The target is the ribonuclease P protein component of Buchnera aphidicola.

Target sequence: MNFIIMYNKFFFKKKHRLFEDNQFRFVFKKSYKVFNKQFLILSRENNVTYPRLGIRISSKFIKLSYKRNVIKRLIRESFRINIKKFFCMDFIVIVKNNISEFKNVFLLESLKSLWIRYFSN

Starting nanobody, numbered sequentially rather than by an antibody scheme: QVQLVESGGGLVRTGGSLRLSCAASGSEPRILRVKWYRQAPGLQREWIATIMGKRNTNYASSVEGRFTGSRENEETVYLYLNNLEPEDTAVYYCEVFILVTGKDYWGQGTQVTVSS

Predicted structure:
């Protein structure tokens, strides 16, 4: 694996994440909303040339941190595999209930049913 | 409950311009995303544009630079067709995703005819 490929993966991952409170507030203040039983996706047009992802999982729905981290990883993967298909928007994925008992394949299909609304083609 | 109306088609000379309209009506007809397609006789339906908001647009290479989508409001989207050529002759369709229903809807199409 050459340095350029590893370097691009590093910056690609960081720049595609929402970290700062003001980035989350930006989306919360004004957004489109799509949802199903498991997930709510908030979206807002951004001022950069790539999509970004933030995640919110309340401990009231999923108490154990390792279970929340498993779900976060699943959400990030669903975003990453479709990243070239998205419009340049900031997304926040919110978990709506205790989904930790569902199989990964079900949760991925649940996310896909919402993500397809945001594909540019 | 939700109705889509495409309009703005017609007959125009080569080099001319038209403005197509895709309008949703009914109970809470808020549009998230509009896709425009066209279909010439005997050909497969061709995707030509996707409009989501003010700055999130994408165009097929066959129309990029000549066609421009814009969002009037949550119920209406326009597609401006400029520098039209006879090869642009087709029925133009919009497909919209409506937030309140969570469903995609199609219009019945509007004819664009470009004469030499």
């Amino acid at each position: 694996m050459n340095f350029i490929i590893m370097y691009n993966k590093f910056f690609f991952k960081k720049k595609h994440r929402l970290f700062e409170d003001n980035q989350f507030r930006f989306v919360f203040k004004k957004s489109y909303k799509v949802f199903n039983k498991q997930f709510l996706i908030l979206s807002r047009e951004n001022n950069v040339t790539y999509p970004r992802l933030g995640i919110r999982i309340s401990s009231k729905f999923i108490k154990l941190s390792y279970k929340r981290n498993v779900i976060k990883r699943l959400i990030r993967e669903s975003f990453r595999i479709n990243i070239k298909k998205f419009f340049c928007m900031d997304f926040i994925v919110i978990v709506k209930n205790n989904i930790s008992e569902f199989k990964n394949v079900f949760l991925l299909e649940s996310l896909k049913s919402l993500w397809i609304r945001y594909f540019s083609n | 409950q939700v109705q889509l109306v495409e309009s703005g088609g017609g007959l125009v000379r080569t080099g001319g311009s038209l403005r197509l309209s895709c309008a949703a009506s009914g109970s809470e007809p808020r549009i998230l995303r509009v896709k425009w397609y066209r279909q010439a006789p005997g050909l497969q339906r061709e995707w030509i544009a996707t409009i989501m908001g003010k700055r999130n647009t994408n165009y097929a290479s066959s129309v990029e630079g000549r066609f421009t989508g814009s969002r009037e409001n949550e119920e209406t989207v326009y597609l401006y067709l400029n520098n039209l050529e006879p090869e642009d002759t087709a029925v133009y369709y919009c497909e919209v995703f409506i937030l309140v229903t969570g469903k995609d809807y199609w219009g019945q199409g509007t004819q664009v005819t470009v004469s030499s």

All structures and binding outcomes here come from computation, not measurement.

## Design 1

Is it true that Lys35Asn + Asn56Tyr and the starting nanobody are predicted to bind about equally? No, the variant is predicted to bind worse and is set aside. The binder's Lys35, in CDR1, only grazes target Asn121, but its Asn56, in CDR2, hydrogen-bonds to target Glu45 and the Cys88 backbone and rests against Phe87. Tyrosine may be too bulky there, though the variant has no reliable pose and either substitution could be responsible.

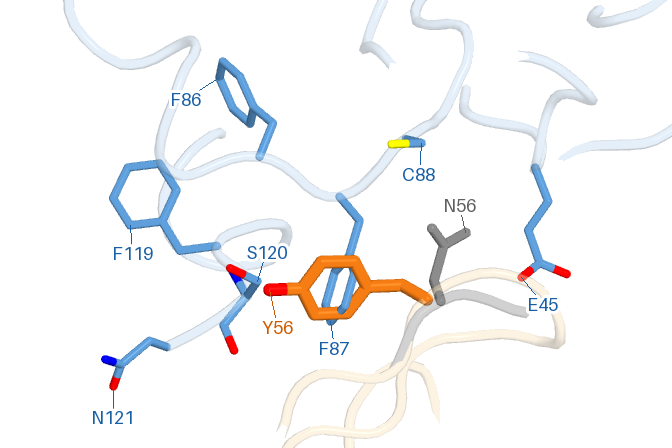
Asn56Tyr is overlaid on the earlier pose near target Glu45, Phe87 and Cys88, with the old side chain gray, the new one orange and target residues blue. Dashes in these pictures mark polar contacts in a single prediction; the text counts only contacts that most of the models share.

## Design 2

Would Arg55Asn be a step backward? Yes, predicted binding worsens, and the starting design stays. In CDR2, Arg55 hydrogen-bonds to the backbone of target Asn46 and lies against Asn47, while its own backbone bonds to Glu45. Asparagine may be too short to reach that target loop; the model cannot place the variant with confidence.

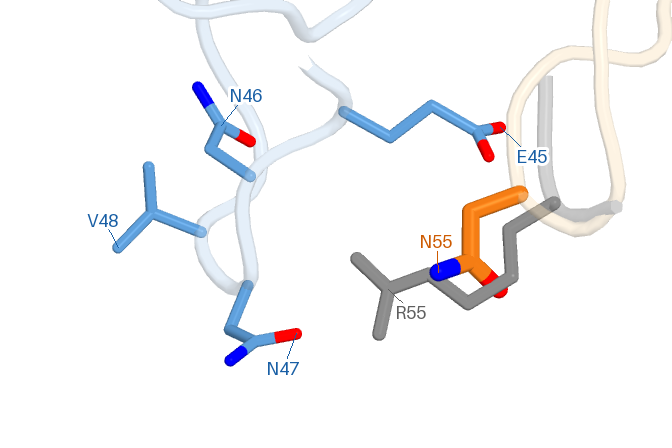
Arg55Asn is overlaid on the earlier pose beside target Glu45, Asn46 and Asn47.

## Design 3

Does Asn58Ser gain or lose affinity? It gains predicted affinity and becomes the best design so far. Asn58, in CDR2, only brushes target Phe87, Ser120 and Asn121, whereas serine settles against Ser120. The smaller side chain probably fits better beside the end of the target chain.

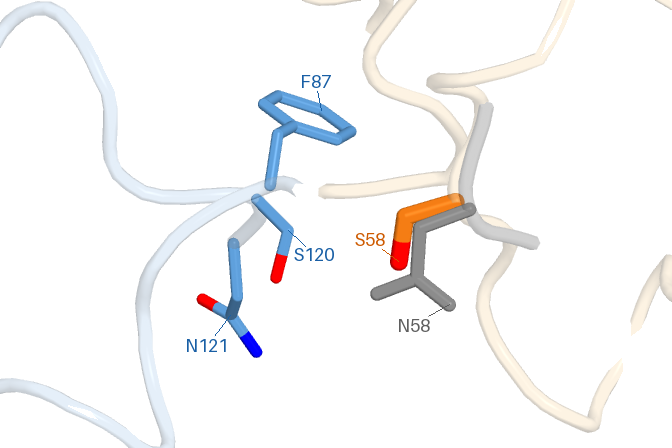
Asn58Ser is shown with target Phe87, Ser120 and Asn121.

## Design 4

What happens to binding with Ser58Ala? Predicted binding is roughly unchanged, so serine stays. Alanine makes only glancing contact with target Phe87 and Ser120. Since removing the hydroxyl costs so little, small size seems to be what matters here.

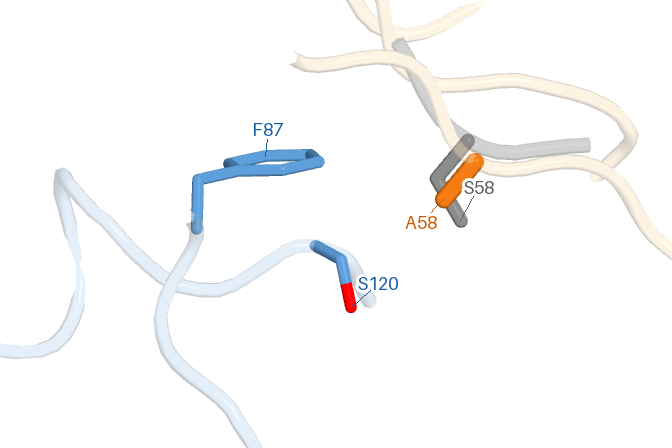
Ser58Ala is shown with target Phe87 and Ser120.

## Design 5

Does Met52Val + Asp104Gln make a better, worse or equivalent binder? A far worse one in the prediction, and it is dropped. The binder's Met52, in CDR2, nestles among target Phe87, Met89 and Tyr118, and its Asp104, in CDR3, forms a salt bridge with target Arg117. Valine has less reach and glutamine has no charge, so either could matter. No dependable pose emerges.

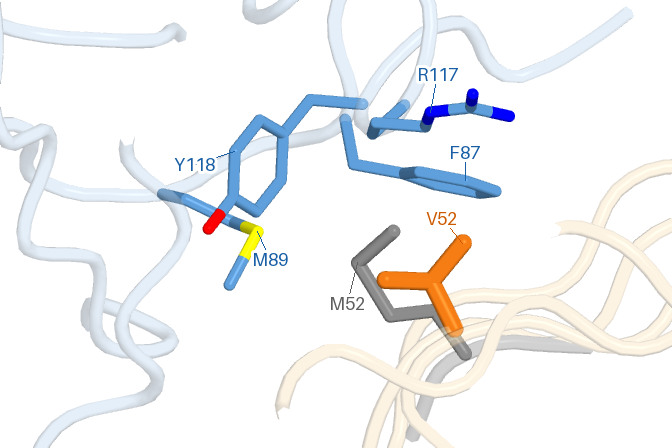
Met52Val is overlaid on the earlier pose near target Phe87, Met89 and Tyr118.

## Design 6

Is Leu99Val expected to bind about as well as the best design so far? Yes, about equally, and leucine is retained. Leu99, in CDR3, skims target Tyr32, Lys33 and Val34, while valine rests on Tyr32. Either hydrophobic side chain appears adequate.

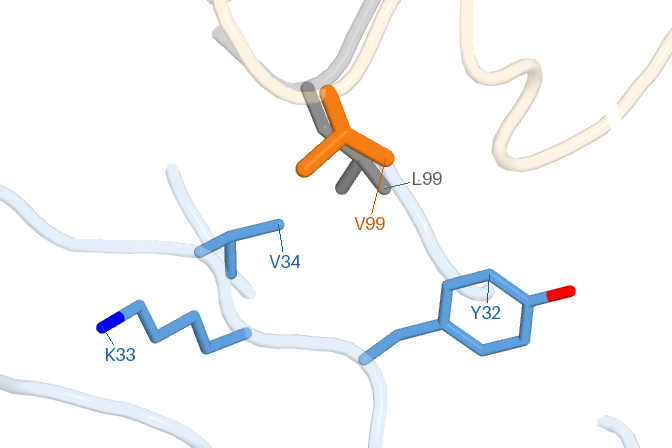
Leu99Val is shown with target Tyr32, Lys33 and Val34.

## Design 7

Would Thr50His + Met52Tyr set the binder back? Yes, predicted binding worsens sharply, and neither is kept. Thr50, in CDR2, touches target Phe87 and Ser120 and hydrogen-bonds to the Ser120 backbone. Putting rings both here and at Met52 may crowd the surface around target Phe87, but the pose is uncertain and their effects cannot be separated.

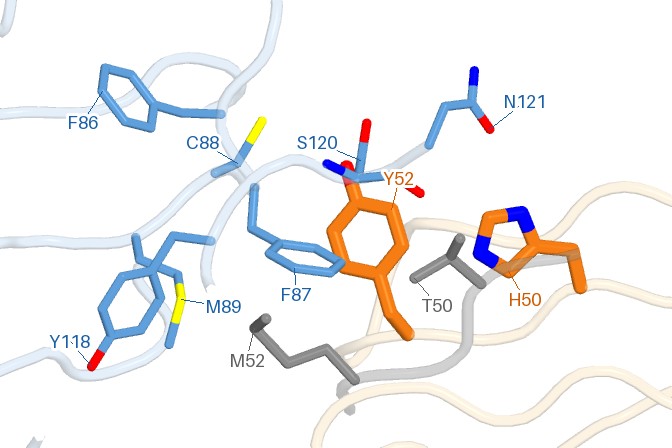
Thr50His + Met52Tyr is shown near target Phe87, Met89, Tyr118 and Ser120.

## Design 8

Is affinity gained or lost with Leu32Ala? A great deal of predicted affinity is lost, so leucine stays. The binder's Leu32, in CDR1, lies against target Tyr32, Arg117 and Tyr118. The alanine variant has no convincing pose, probably because a methyl group cannot fill the space between them.

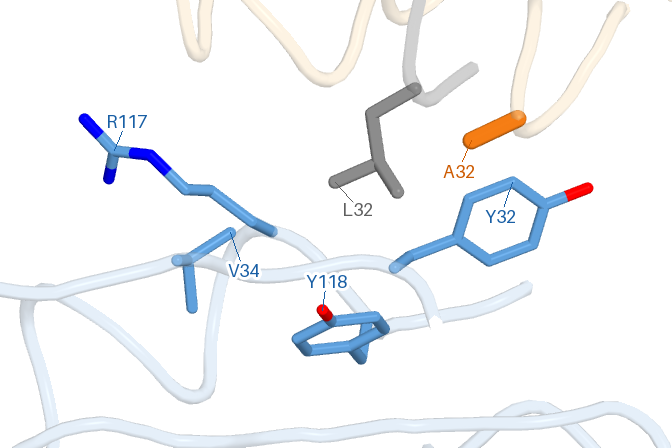
Leu32Ala is shown with target Tyr32, Arg117 and Tyr118.

## Design 9

What does Ser58His do to binding? Predicted binding gets weaker, and serine remains. Histidine finds no lasting contact to replace serine's with target Ser120. Binder Thr50 also loses its hydrogen bond to Ser120, and framework Trp47 loses contact with target Asn121. The ring seems to disturb its neighbors, although an unfavorable approach of binder Arg33 to target Arg117 disappears too.

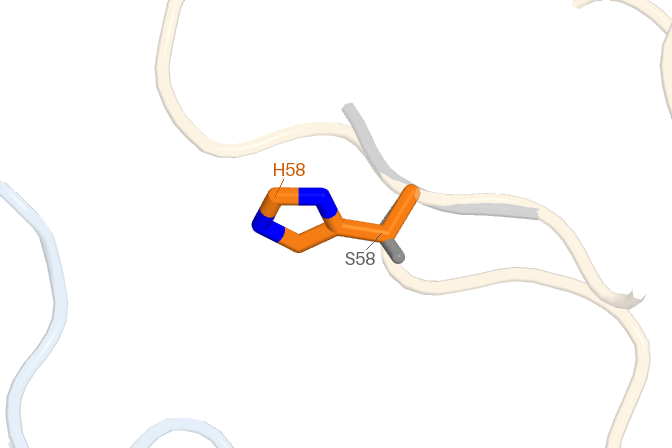
Ser58His is shown with the old binder overlaid on the new pose and no target residue near enough to draw.

## Design 10

Is Ser58Arg better, worse or equivalent? It is predicted to bind worse and is not kept. Arginine still touches target Ser120, but binder Thr50 and Arg55 lose their hydrogen bonds to the backbones of target Ser120 and Asn46, respectively. Again, bulk at position 58 appears to cost contacts elsewhere.

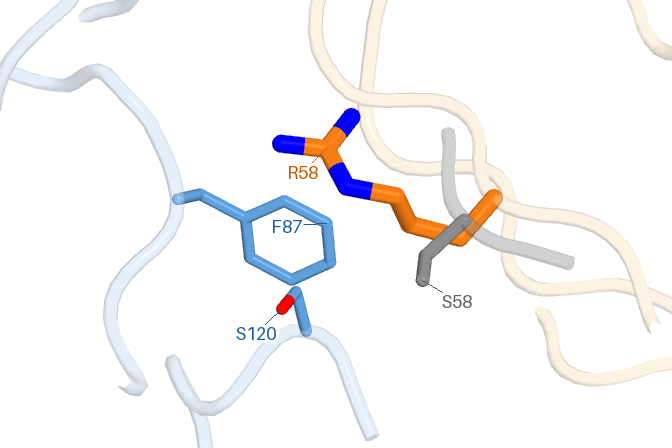
Ser58Arg is shown with target Phe87 and Ser120.

## Design 11

Is Arg55Met predicted to match the best design so far? No, its predicted binding is worse, and arginine stays. Here Arg55 hydrogen-bonds to the backbones of both target Asn46 and Val48. Methionine is long but cannot donate such bonds, and it yields no trustworthy pose. Together with Arg55Asn, this suggests the position needs both reach and hydrogen-bond donors.

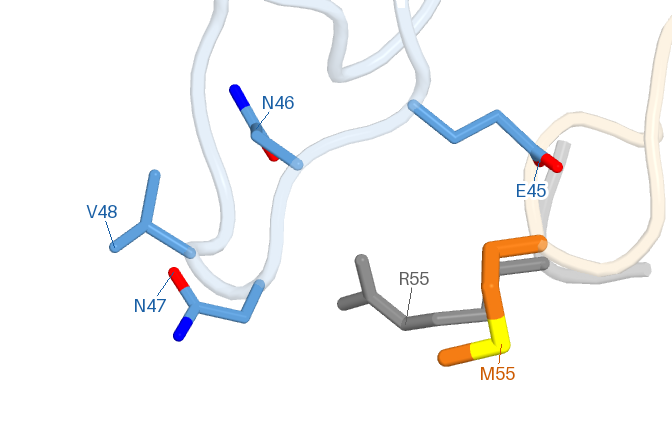
Arg55Met is overlaid on the earlier pose beside target Glu45, Asn46, Asn47 and Val48.

## Design 12

Is Phe97Trp a step backward? Yes, predicted binding worsens, so phenylalanine is retained. Phe97, in CDR3, contacts target Val34 and Arg117; tryptophan keeps only Arg117. Binder Arg55 also loses its bond to target Asn46, and binder Ser58 its contact with target Ser120. The larger ring may nudge the whole nanobody.

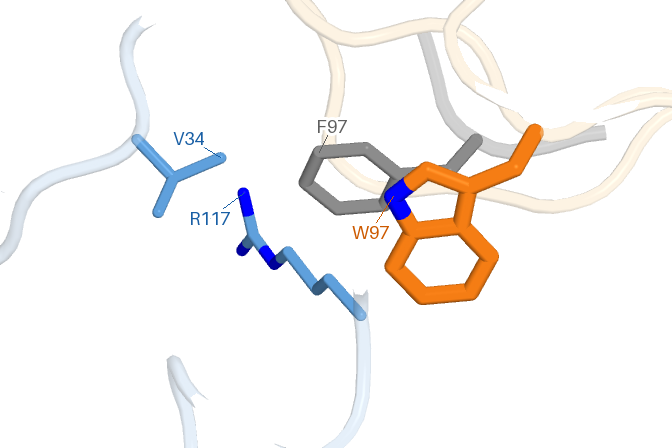
Phe97Trp is shown with target Val34 and Arg117.

## Design 13

Does Leu32Val + Arg33Tyr raise or lower affinity? It lowers predicted affinity and is discarded. Tyrosine removes the positive charge that binder Arg33 holds near target Arg117, which might help, but valine shortens the side chain lying against target Tyr32 and Tyr118. That would echo Leu32Ala, though neither substitution is isolated and the pose is unresolved.

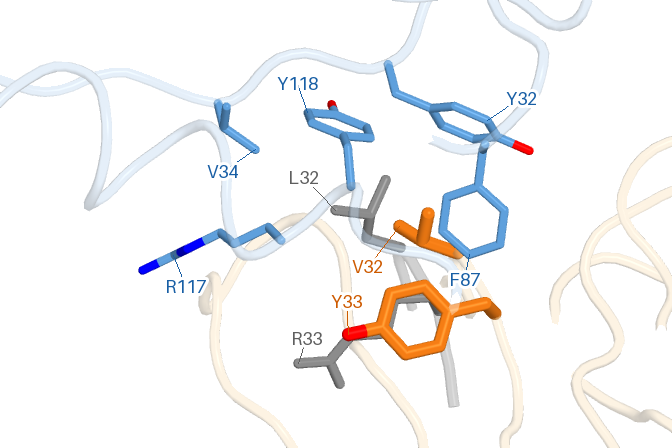
Leu32Val + Arg33Tyr is shown near target Tyr32, Arg117 and Tyr118.

## Design 14

How does binding respond to Asn56Ile? It is predicted to get much weaker, and the substitution is dropped. Isoleucine cannot reproduce asparagine's side-chain hydrogen bonds to target Glu45 and the Cys88 backbone. Its branched, nonpolar shape probably suits this polar spot poorly, and no reliable pose is found.

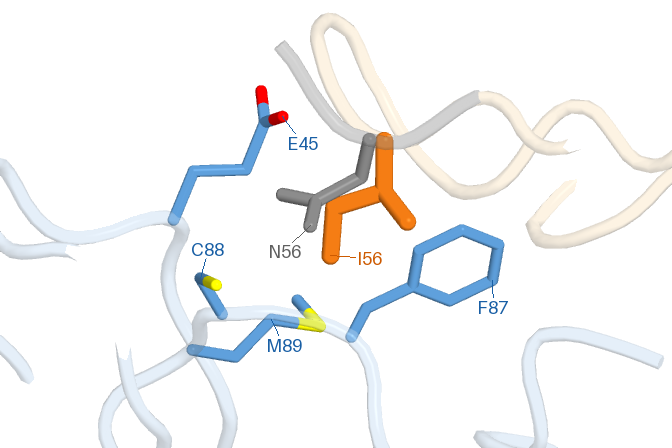
Asn56Ile is overlaid on the earlier pose near target Glu45, Phe87 and Cys88.

## Design 15

Does Asn56Ser give a better, worse or equivalent binder? A far better one in the prediction, and it becomes the best design so far. Serine gives up the bond to target Cys88 but keeps both hydrogen bonds to Glu45 and the contact with Phe87. Binder Ser58 now also rests on target Phe87 and hydrogen-bonds to the Ser120 backbone. A smaller polar residue may let CDR2 seat more snugly.

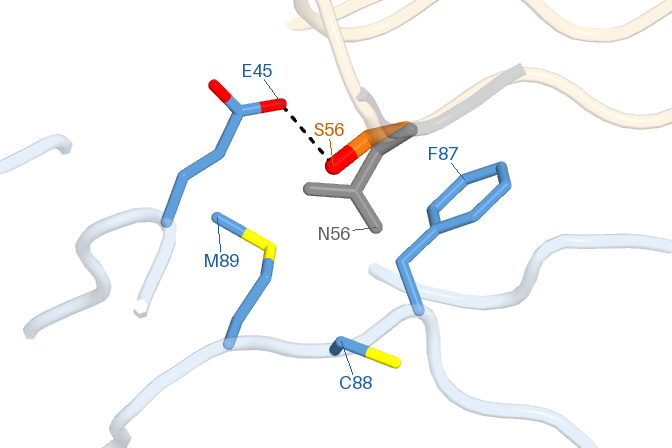
Asn56Ser is shown with target Glu45, Phe87 and Cys88.

## Design 16

Does Thr50Glu + Ser58Gly leave predicted binding about the same? No, it is predicted to be far worse, and neither is kept. Both positions lose their hold on target Phe87 and Ser120, and the nanobody shifts. Binder Leu32 leaves target Arg117 and Tyr118 for Glu45, and binder Trp47 leaves target Asn121. New contacts from binder Arg30 to target Ser31 and Tyr32 apparently do not compensate. Either substitution could drive the shift.

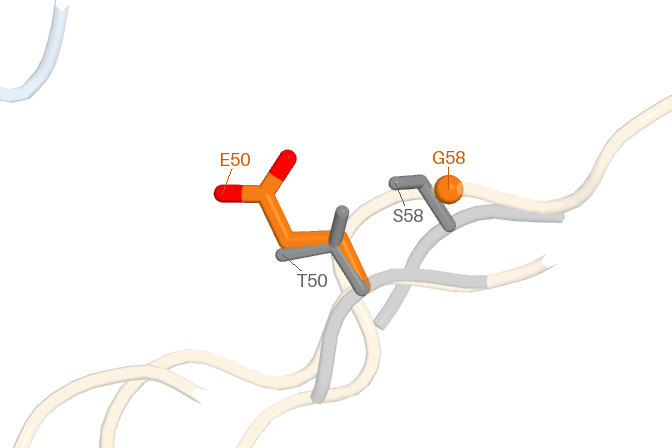
Thr50Glu + Ser58Gly is shown with the old binder overlaid on the new pose and no target residue near enough to draw.

## Design 17

Would Gly53Tyr be a setback? Yes, predicted binding falls steeply, so it is not adopted. Gly53, in CDR2, makes only faint contact with target Glu45. A rigid aromatic ring may not fit there, but without a dependable pose the cause is unclear.

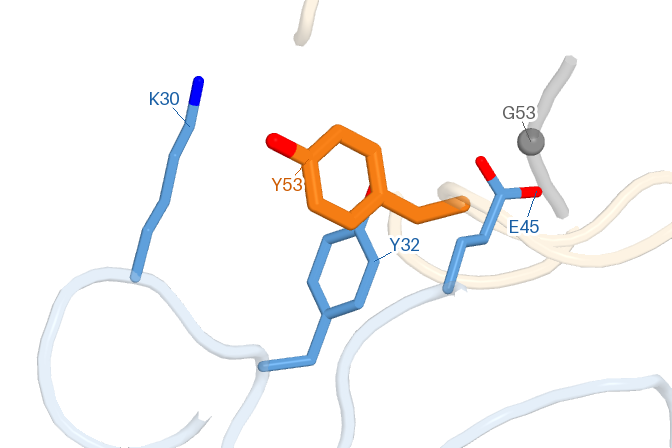
Gly53Tyr is overlaid on the earlier pose near target Lys30, Tyr32 and Glu45.

## Design 18

Does Gly53Glu + Thr57Lys gain or lose affinity? It gains predicted affinity, and both are kept. Binder Glu53 hydrogen-bonds to target Tyr32 and lies against Tyr32 and Glu45, despite sharing the latter's negative charge. Lys57, like threonine before it, only grazes target Phe87. Binder Lys35 gains a bond to the target Asn121 backbone and binder Arg55 now rests against target Glu45, while binder Lys54 loses its backbone bond to Glu45. The contacts point toward Glu53, but neither substitution is tested alone.

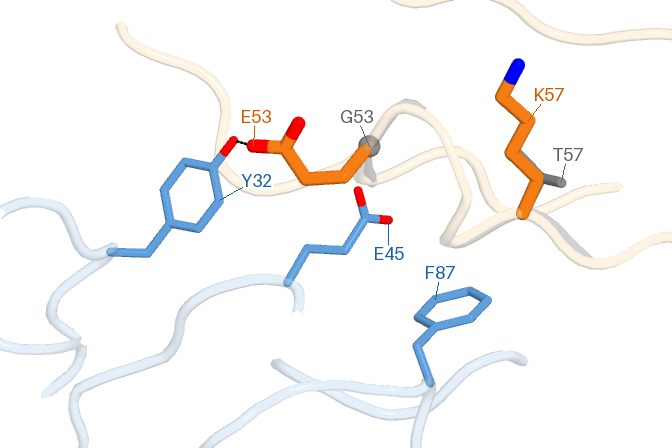
Gly53Glu + Thr57Lys is shown with target Tyr32, Glu45 and Phe87.

## What this target wants from a binder

The best design overall carries Gly53Glu + Asn56Ser + Thr57Lys + Asn58Ser. It has a confidently modelled interface and is predicted to bind far better than the start.

Final sequence: QVQLVESGGGLVRTGGSLRLSCAASGSEPRILRVKWYRQAPGLQREWIATIMEKRSKSYASSVEGRFTGSRENEETVYLYLNNLEPEDTAVYYCEVFILVTGKDYWGQGTQVTVSS

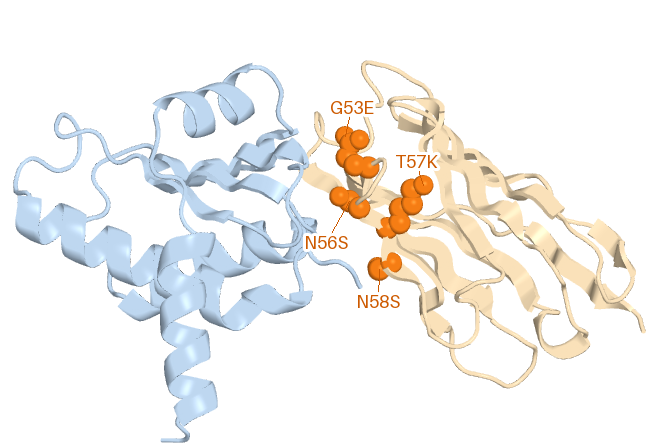
The final complex shows the target in pale blue, the binder in pale orange and side chains that differ from the start as orange spheres.

The predictions favor an interface carried largely by CDR2, with small side chains near target Phe87. Binder position 56 does best as serine, bonding to target Glu45. Position 58 suits serine or, before Asn56Ser at least, alanine. Position 55 favors arginine, which reaches the backbone of target Asn46 and Val48. Glu53 with Lys57 is favored as a pair.

Beside these, the predictions favor the binder's Leu32 against target Tyr32, Arg117 and Tyr118, and its Phe97 against Val34 and Arg117, while position 99 accepts leucine or valine. Binder Thr50, Met52 and Asp104 also look worth preserving, although they are only changed in pairs.

They disfavor shrinking binder position 32, replacing Arg55 with asparagine or methionine, and placing isoleucine at 56, histidine or arginine at 58, tyrosine at 53 or tryptophan at 97.